The target is the bacterial peptidoglycan-associated lipoprotein Pal.

Target sequence: MLDTVYFDFDQSYIREDQTAALERNLAWMRQNPNAPIRIEGHCDERGTEEYNLALGDRRADAVRSWMIDHGVDASRMQSVSKGEVEPADPGHDESAWAKNRRAEFLVLE

Starting minibinder sequence: RSNMSYEELRELLLELARKGMDAGLDESILYSMMTKVSGEEAEPEDVEEAISEVENSDLPEDKKEELVEILERVLEWVEENGY

Predicted structure:
């Protein structure tokens, strides 16, 4: 399946240690050329909702752009932000926040 | 013409975040700015400081004008509805 990509606090650039996950996702998408994908950007709860909606957009767009640069047709992918409102872990500490700062790949049917 | 609704304020703040990021304003500066100008404790001085930060930035003048216009609308809201 498709791996999640994680981000540092307040950042939308893709960390070097996350490129292995992107490479695995790229391989999957090349093996499944007809599968349309949604890339969802997410944030931890810190900051304002408006800021985090915009940051989530940047995270999803960074991942989408990476895939385009590596040969994936732009029409296969949509990006959307969920801001802070769909946490992977609803806790209020760094352990939870690290899980929430992410971009998810969802296969659209 | 300055009786902006809270929903209008939220739209301005979202626009500020998006355009600030698109223009390349430093993310830590934008984060701090938005926290200060959108909180219940926001004061006119907080918004005036944000305007100064944009004006003193390295952004192109058209981008500065866009961000300042948004912040001036936020300032009006804070002056009329804030504390």

All structures and changes in binding described here are computed predictions, not measurements.

Problem: In helix 2 of the binder, E27 hydrogen-bonds to Pal's S12 and, through its backbone, to Pal's Y51. How does E27→D compare with the reference, the best design so far, which at this step is the starting sequence?

Solution: Predicted binding is about the same, and the reference keeps E27. The shorter aspartate loses those bonds and only grazes Pal's D10 and Y51, suggesting that glutamate contributes little here.

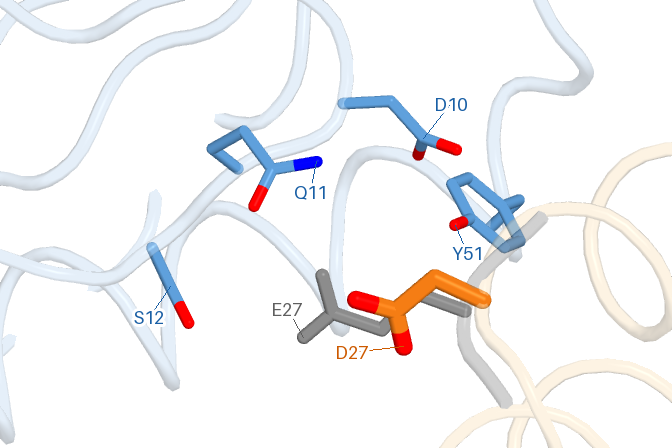
Binder mutation E27→D near Pal's D10, Q11, S12 and Y51, with the old side chain gray, the new one orange and target residues blue. These views use one predicted model apiece and draw its polar contacts as dashes; the discussion ignores those that don't recur across predictions.

Problem: R18, in binder helix 1, forms a salt bridge with Pal's D57. What does R18→E do?

Solution: It makes predicted binding much weaker and is dropped. The model finds no reliable binding arrangement, probably because an attraction to D57 becomes a repulsion between negative charges.

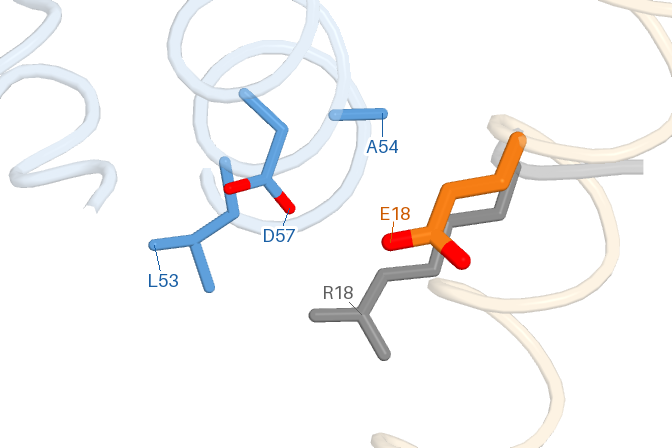
Binder mutation R18→E beside Pal's L53, A54 and D57.

Problem: The binder's L13, in helix 1, rests against Pal's E50. What follows from L13→V?

Solution: Predicted binding is far weaker, so leucine stays. The variant cannot be placed on Pal with confidence. Valine is shorter and less suited to helices, so lost reach or a less stable helix could be responsible.

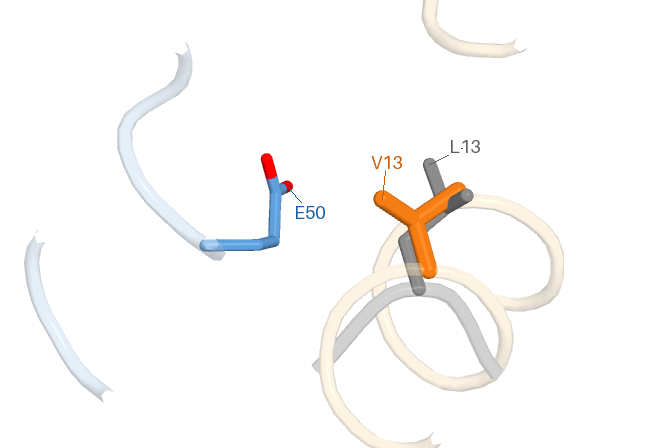
Binder mutation L13→V with Pal's E50.

Problem: M21, in binder helix 1, nestles among Y51, A54, L55 and R58 on a Pal helix. How does M21→F fare?

Solution: Predicted binding is stronger, and this design becomes the reference. Phenylalanine touches the same target residues. Its rigid aromatic ring probably fills this largely nonpolar patch better than flexible methionine does.

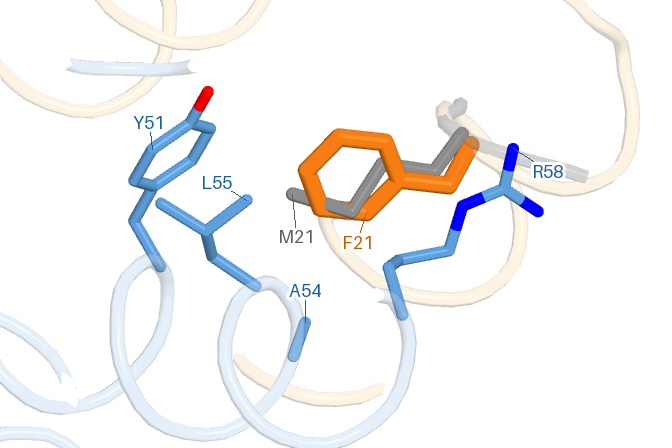
Binder mutation M21→F among Pal's Y51, A54, L55 and R58.

Problem: In the current reference, the binder's E27 makes a backbone hydrogen bond to Pal's Y51. What is the effect of E27→R?

Solution: Weaker binding is predicted, and E27 remains. Arginine hydrogen-bonds to the backbone of Pal's D10, but the bond to Y51 disappears, as does the contact between binder Y31 and Pal's F9. Its positive charge also sits near Pal's R58, and that repulsion may help outweigh the new bond.

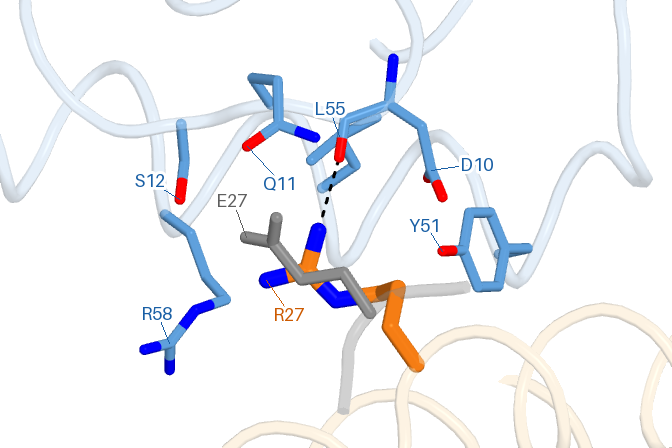
Binder mutation E27→R near Pal's D10, Q11, S12, Y51, L55 and R58.

Problem: Y31, in binder helix 2, touches Pal's Y51 and loop residues F9, D10, R46 and G47, and hydrogen-bonds to the G47 backbone. What happens with Y31→L?

Solution: Predicted binding hardly changes, and the reference retains tyrosine. Leucine keeps only the contact with Y51. The loop contacts may therefore matter less than having a hydrophobic side chain against that ring.

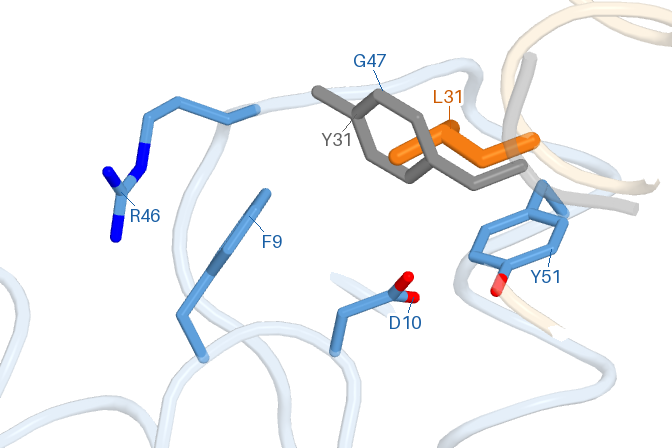
Binder mutation Y31→L with Pal's F9, D10, R46, G47 and Y51.

Problem: The binder's S38, in helix 2, just brushes T48 in a Pal loop. How does S38→F compare?

Solution: Predicted binding is much weaker, and the mutation is set aside. No convincing complex emerges. A likely explanation is that the space beside the loop accommodates serine but not a bulky ring.

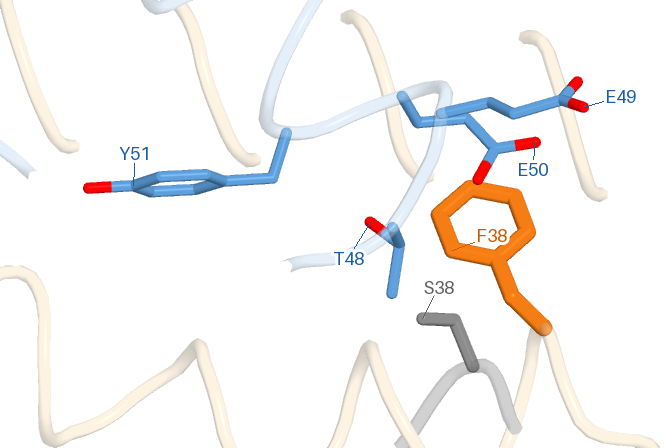
Binder mutation S38→F, overlaid on the reference pose, near Pal's T48, E49, E50 and Y51.

Problem: The binder's F21 lies against Pal's Y51, A54, L55 and R58. What does F21→W do at this patch?

Solution: Far weaker binding is predicted, so F21 stays. Tryptophan still meets Y51, L55 and R58 but loses A54, while binder L14 loses contact with Pal's E50. The larger ring system may keep helix 1 from seating closely.

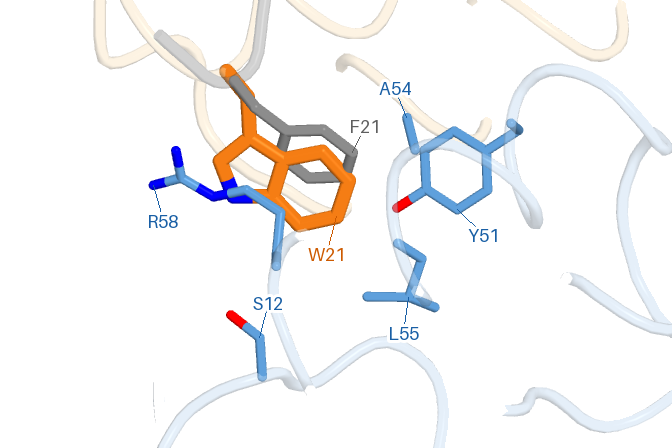
Binder mutation F21→W among Pal's S12, Y51, A54, L55 and R58.

Problem: This step changes the binder's L13, which contacts Pal's acidic E50. What is the result of L13→R?

Solution: Predicted binding is weaker, and the reference is unchanged. Arginine lies against E50 without forming a salt bridge. It seems to give up leucine's compact nonpolar shape without earning a charge pair in return.

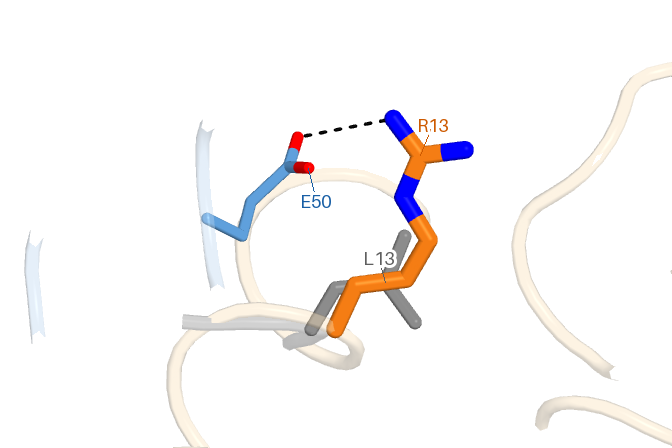
Binder mutation L13→R beside Pal's E50.

Problem: M34, in binder helix 2, contacts Pal's E50 and Y51 in the reference. How does M34→V affect the design?

Solution: The mutation weakens predicted binding and is not kept. Valine touches Y51 but no longer E50, and binder A17 gains contact with Y51. Methionine's longer side chain probably covers this surface more fully.

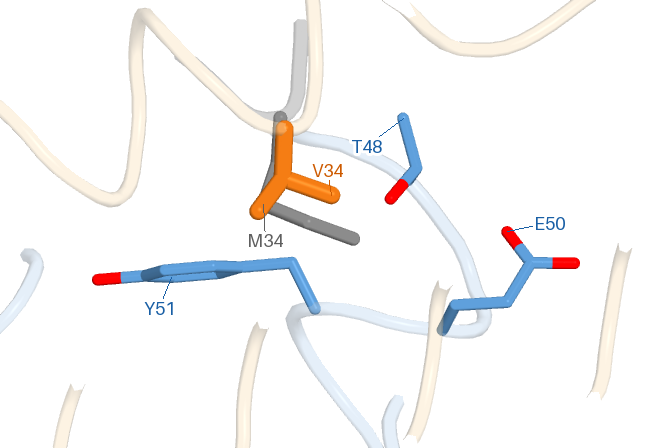
Binder mutation M34→V near Pal's T48, E50 and Y51.

Problem: What happens when F21→Q puts an amide in place of the binder ring that contacts Pal's Y51, A54, L55 and R58?

Solution: Predicted binding becomes much weaker, and phenylalanine is retained. The model cannot settle on a bound structure. Burying a polar amide against alanine and leucine probably costs favorable interactions with water and returns little packing.

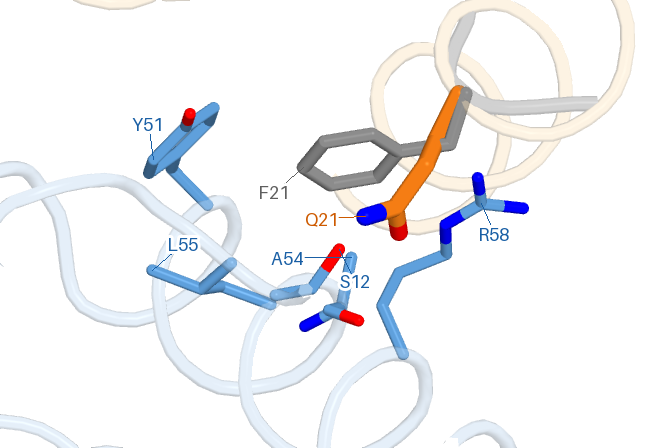
Binder mutation F21→Q, overlaid on the reference pose, with Pal's S12, Y51, A54, L55 and R58.

Problem: L13→M exchanges the binder leucine lying against Pal's E50 for an unbranched nonpolar residue. How does it fare?

Solution: Binding is predicted to be weaker, so L13 remains. Methionine also touches E50, and the contacts alone do not explain the difference. Its greater flexibility may make it more costly to hold in place.

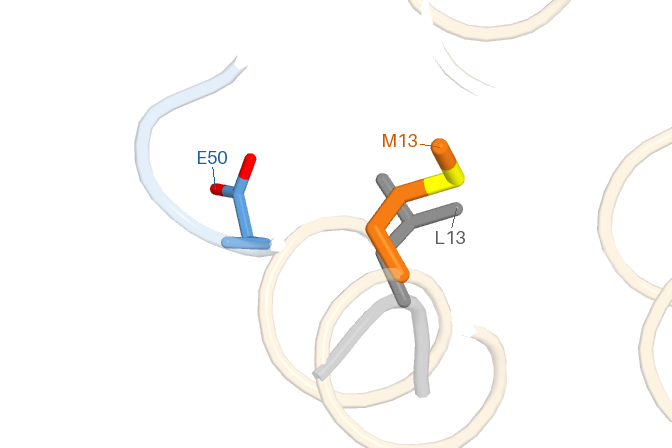
Binder mutation L13→M with Pal's E50.

Problem: L30, in binder helix 2, sits against Pal's Y51. What comes of L30→Y?

Solution: Predicted binding is far weaker, and the mutation is discarded. There is no dependable structure of the complex. Although aromatic rings can stack, this space probably cannot take tyrosine's larger, flatter shape and polar hydroxyl.

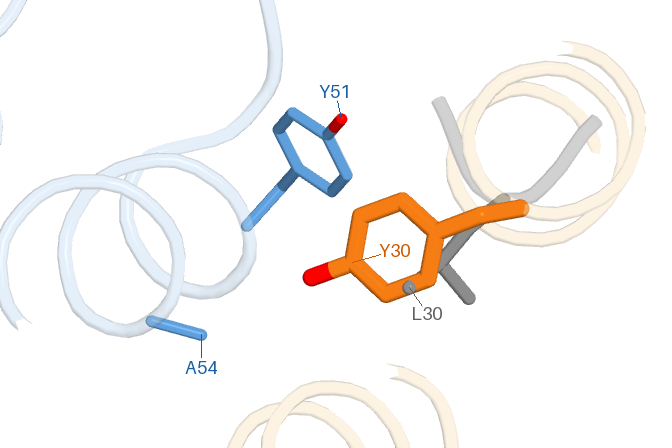
Binder mutation L30→Y, overlaid on the reference pose, near Pal's Y51 and A54.

Problem: The binder's R18 pairs with Pal's D57. What does R18→K change?

Solution: Predicted binding is essentially unchanged, and arginine stays in the reference. Lysine preserves the salt bridge. Together with the glutamate result, this suggests that positive charge matters more here than which basic residue supplies it.

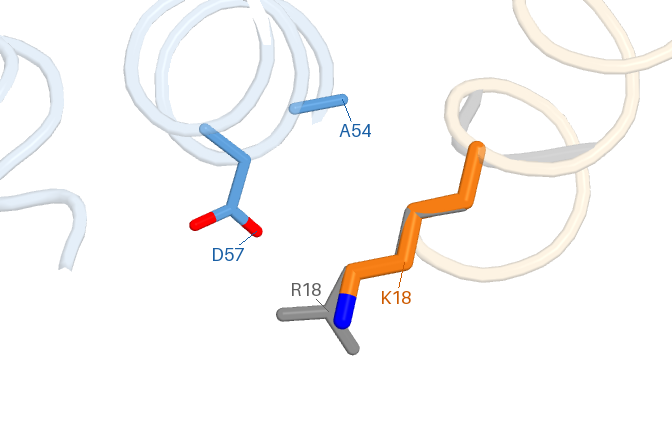
Binder mutation R18→K beside Pal's A54 and D57.

Problem: L14, in binder helix 1, contacts Pal's E50 and L53. How does L14→Y compare?

Solution: The two designs have similar predicted binding, so L14 is kept. Tyrosine leaves E50, touches Pal's L53, A54 and D57, and hydrogen-bonds to D57. Binder A17 and S38 also gain contact with Pal's Y51 and T48, respectively. These gains may simply offset the lost contact and the cost of burying a hydroxyl.

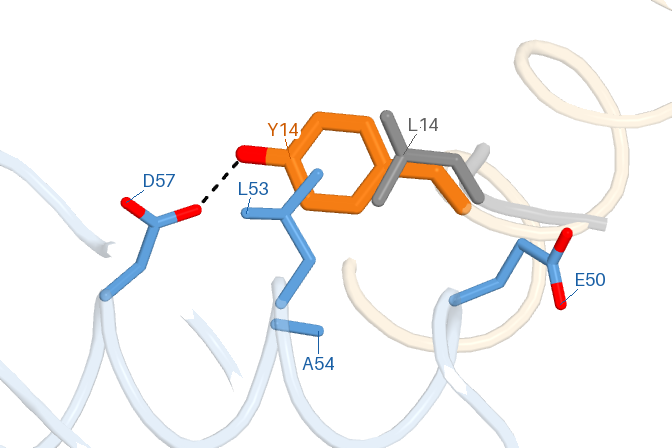
Binder mutation L14→Y with Pal's E50, L53, A54 and D57.

Problem: In this step, L30→M replaces a binder leucine resting on Pal's Y51. What is the outcome?

Solution: Much weaker binding is predicted, and leucine stays. Methionine scarcely reaches Y51. Binder E27 loses its backbone bond to Y51, and binder Y31 loses its contact with Pal's R46 and its bond to G47, although binder S38 gains contact with Pal's T48. Leucine's particular shape may position helix 2 for its neighbors' interactions.

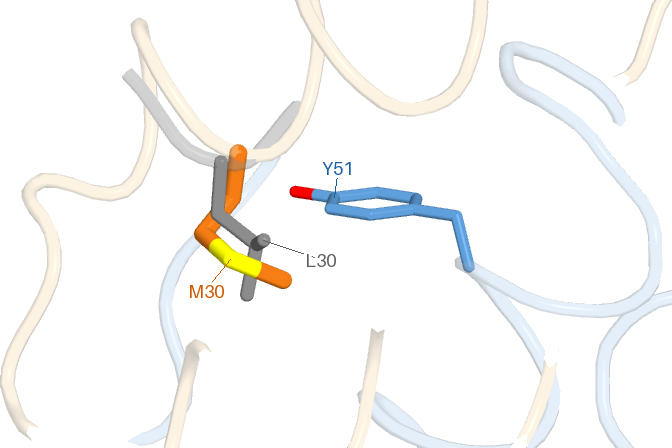
Binder mutation L30→M beside Pal's Y51.

Problem: The binder's F21 touches Pal's positively charged R58 as well as Y51, A54 and L55. What does F21→E do?

Solution: It leaves predicted binding far weaker and is not adopted. No trustworthy bound arrangement is found. Any attraction to R58 probably cannot repay the loss of the ring and the burial of a charge on a largely nonpolar patch.

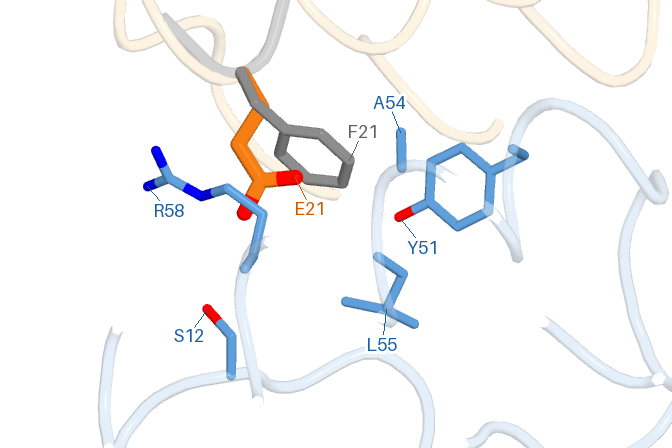
Binder mutation F21→E, overlaid on the reference pose, among Pal's S12, Y51, A54, L55 and R58.

Problem: A17, in binder helix 1, makes only glancing contact with Pal's E50, Y51 and A54. What follows from A17→G?

Solution: Predicted binding is much weaker, so alanine remains. The variant's placement on Pal is uncertain, and alanine's light contacts do not explain so large an effect. Glycine may destabilize the helix or leave a small cavity.

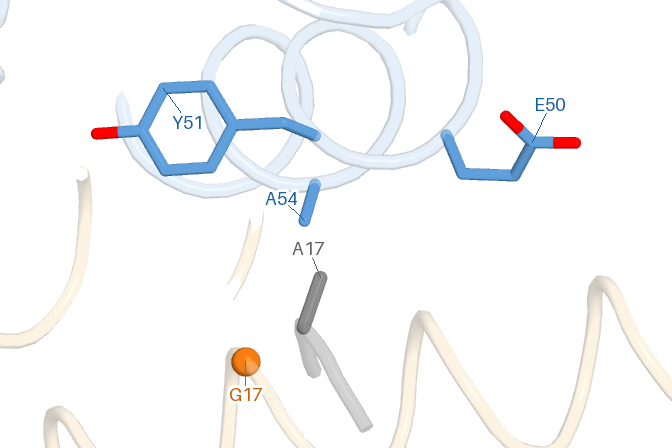
Binder mutation A17→G near Pal's E50, Y51 and A54.

Problem: The binder's E27 is linked to Pal's Y51 by a backbone hydrogen bond. How does E27→H fare?

Solution: Predicted binding is stronger, and the mutation joins the reference. Histidine keeps that bond and adds one to the backbone of Pal's D10, while binder L14 gains contact with Pal's A54. Arginine also reaches D10, so histidine's advantage probably lies in doing so while preserving the Y51 bond and remaining mostly neutral near Pal's R58.

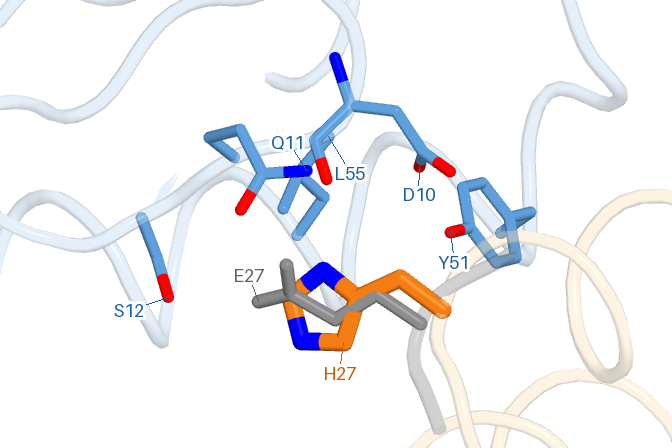
Binder mutation E27→H with Pal's D10, Q11, S12, Y51 and L55.

The best design overall carries M21→F and E27→H. Its interface is modelled with confidence, and its predicted binding is much stronger than that of the starting design.

Final sequence: RSNMSYEELRELLLELARKGFDAGLDHSILYSMMTKVSGEEAEPEDVEEAISEVENSDLPEDKKEELVEILERVLEWVEENGY

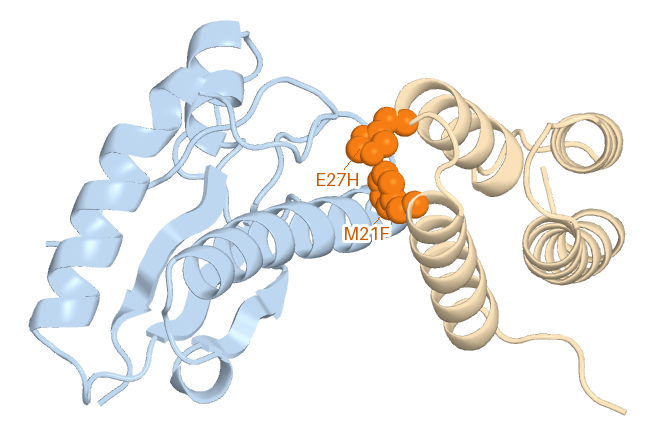
The whole final complex, with Pal pale blue, the binder pale orange and the binder's changed side chains, F21 and H27, as orange spheres.

The predictions favor a binder that fits closely around Pal's Y51 and the neighboring helix surface. At binder position 21, phenylalanine does best, ahead of methionine, while oversized tryptophan and polar glutamine or glutamate are best avoided. Leucine is preferred at binder positions 13 and 30, alanine at 17 and methionine at 34, where even modest changes in shape weaken predicted binding. Position 38 favors small serine over a bulky ring.

Around this core, the predictions favor a positive charge at binder position 18, facing Pal's D57, and disfavor an acid there. Position 27 does best with histidine, which reaches Pal's D10 backbone without bringing arginine's charge near R58. Binder positions 14 and 31 accept either leucine or tyrosine. The salt bridges from binder R10 to Pal's E49 and E50, and from binder D22 to Pal's R58, persist in the final design, though no mutation tests their worth.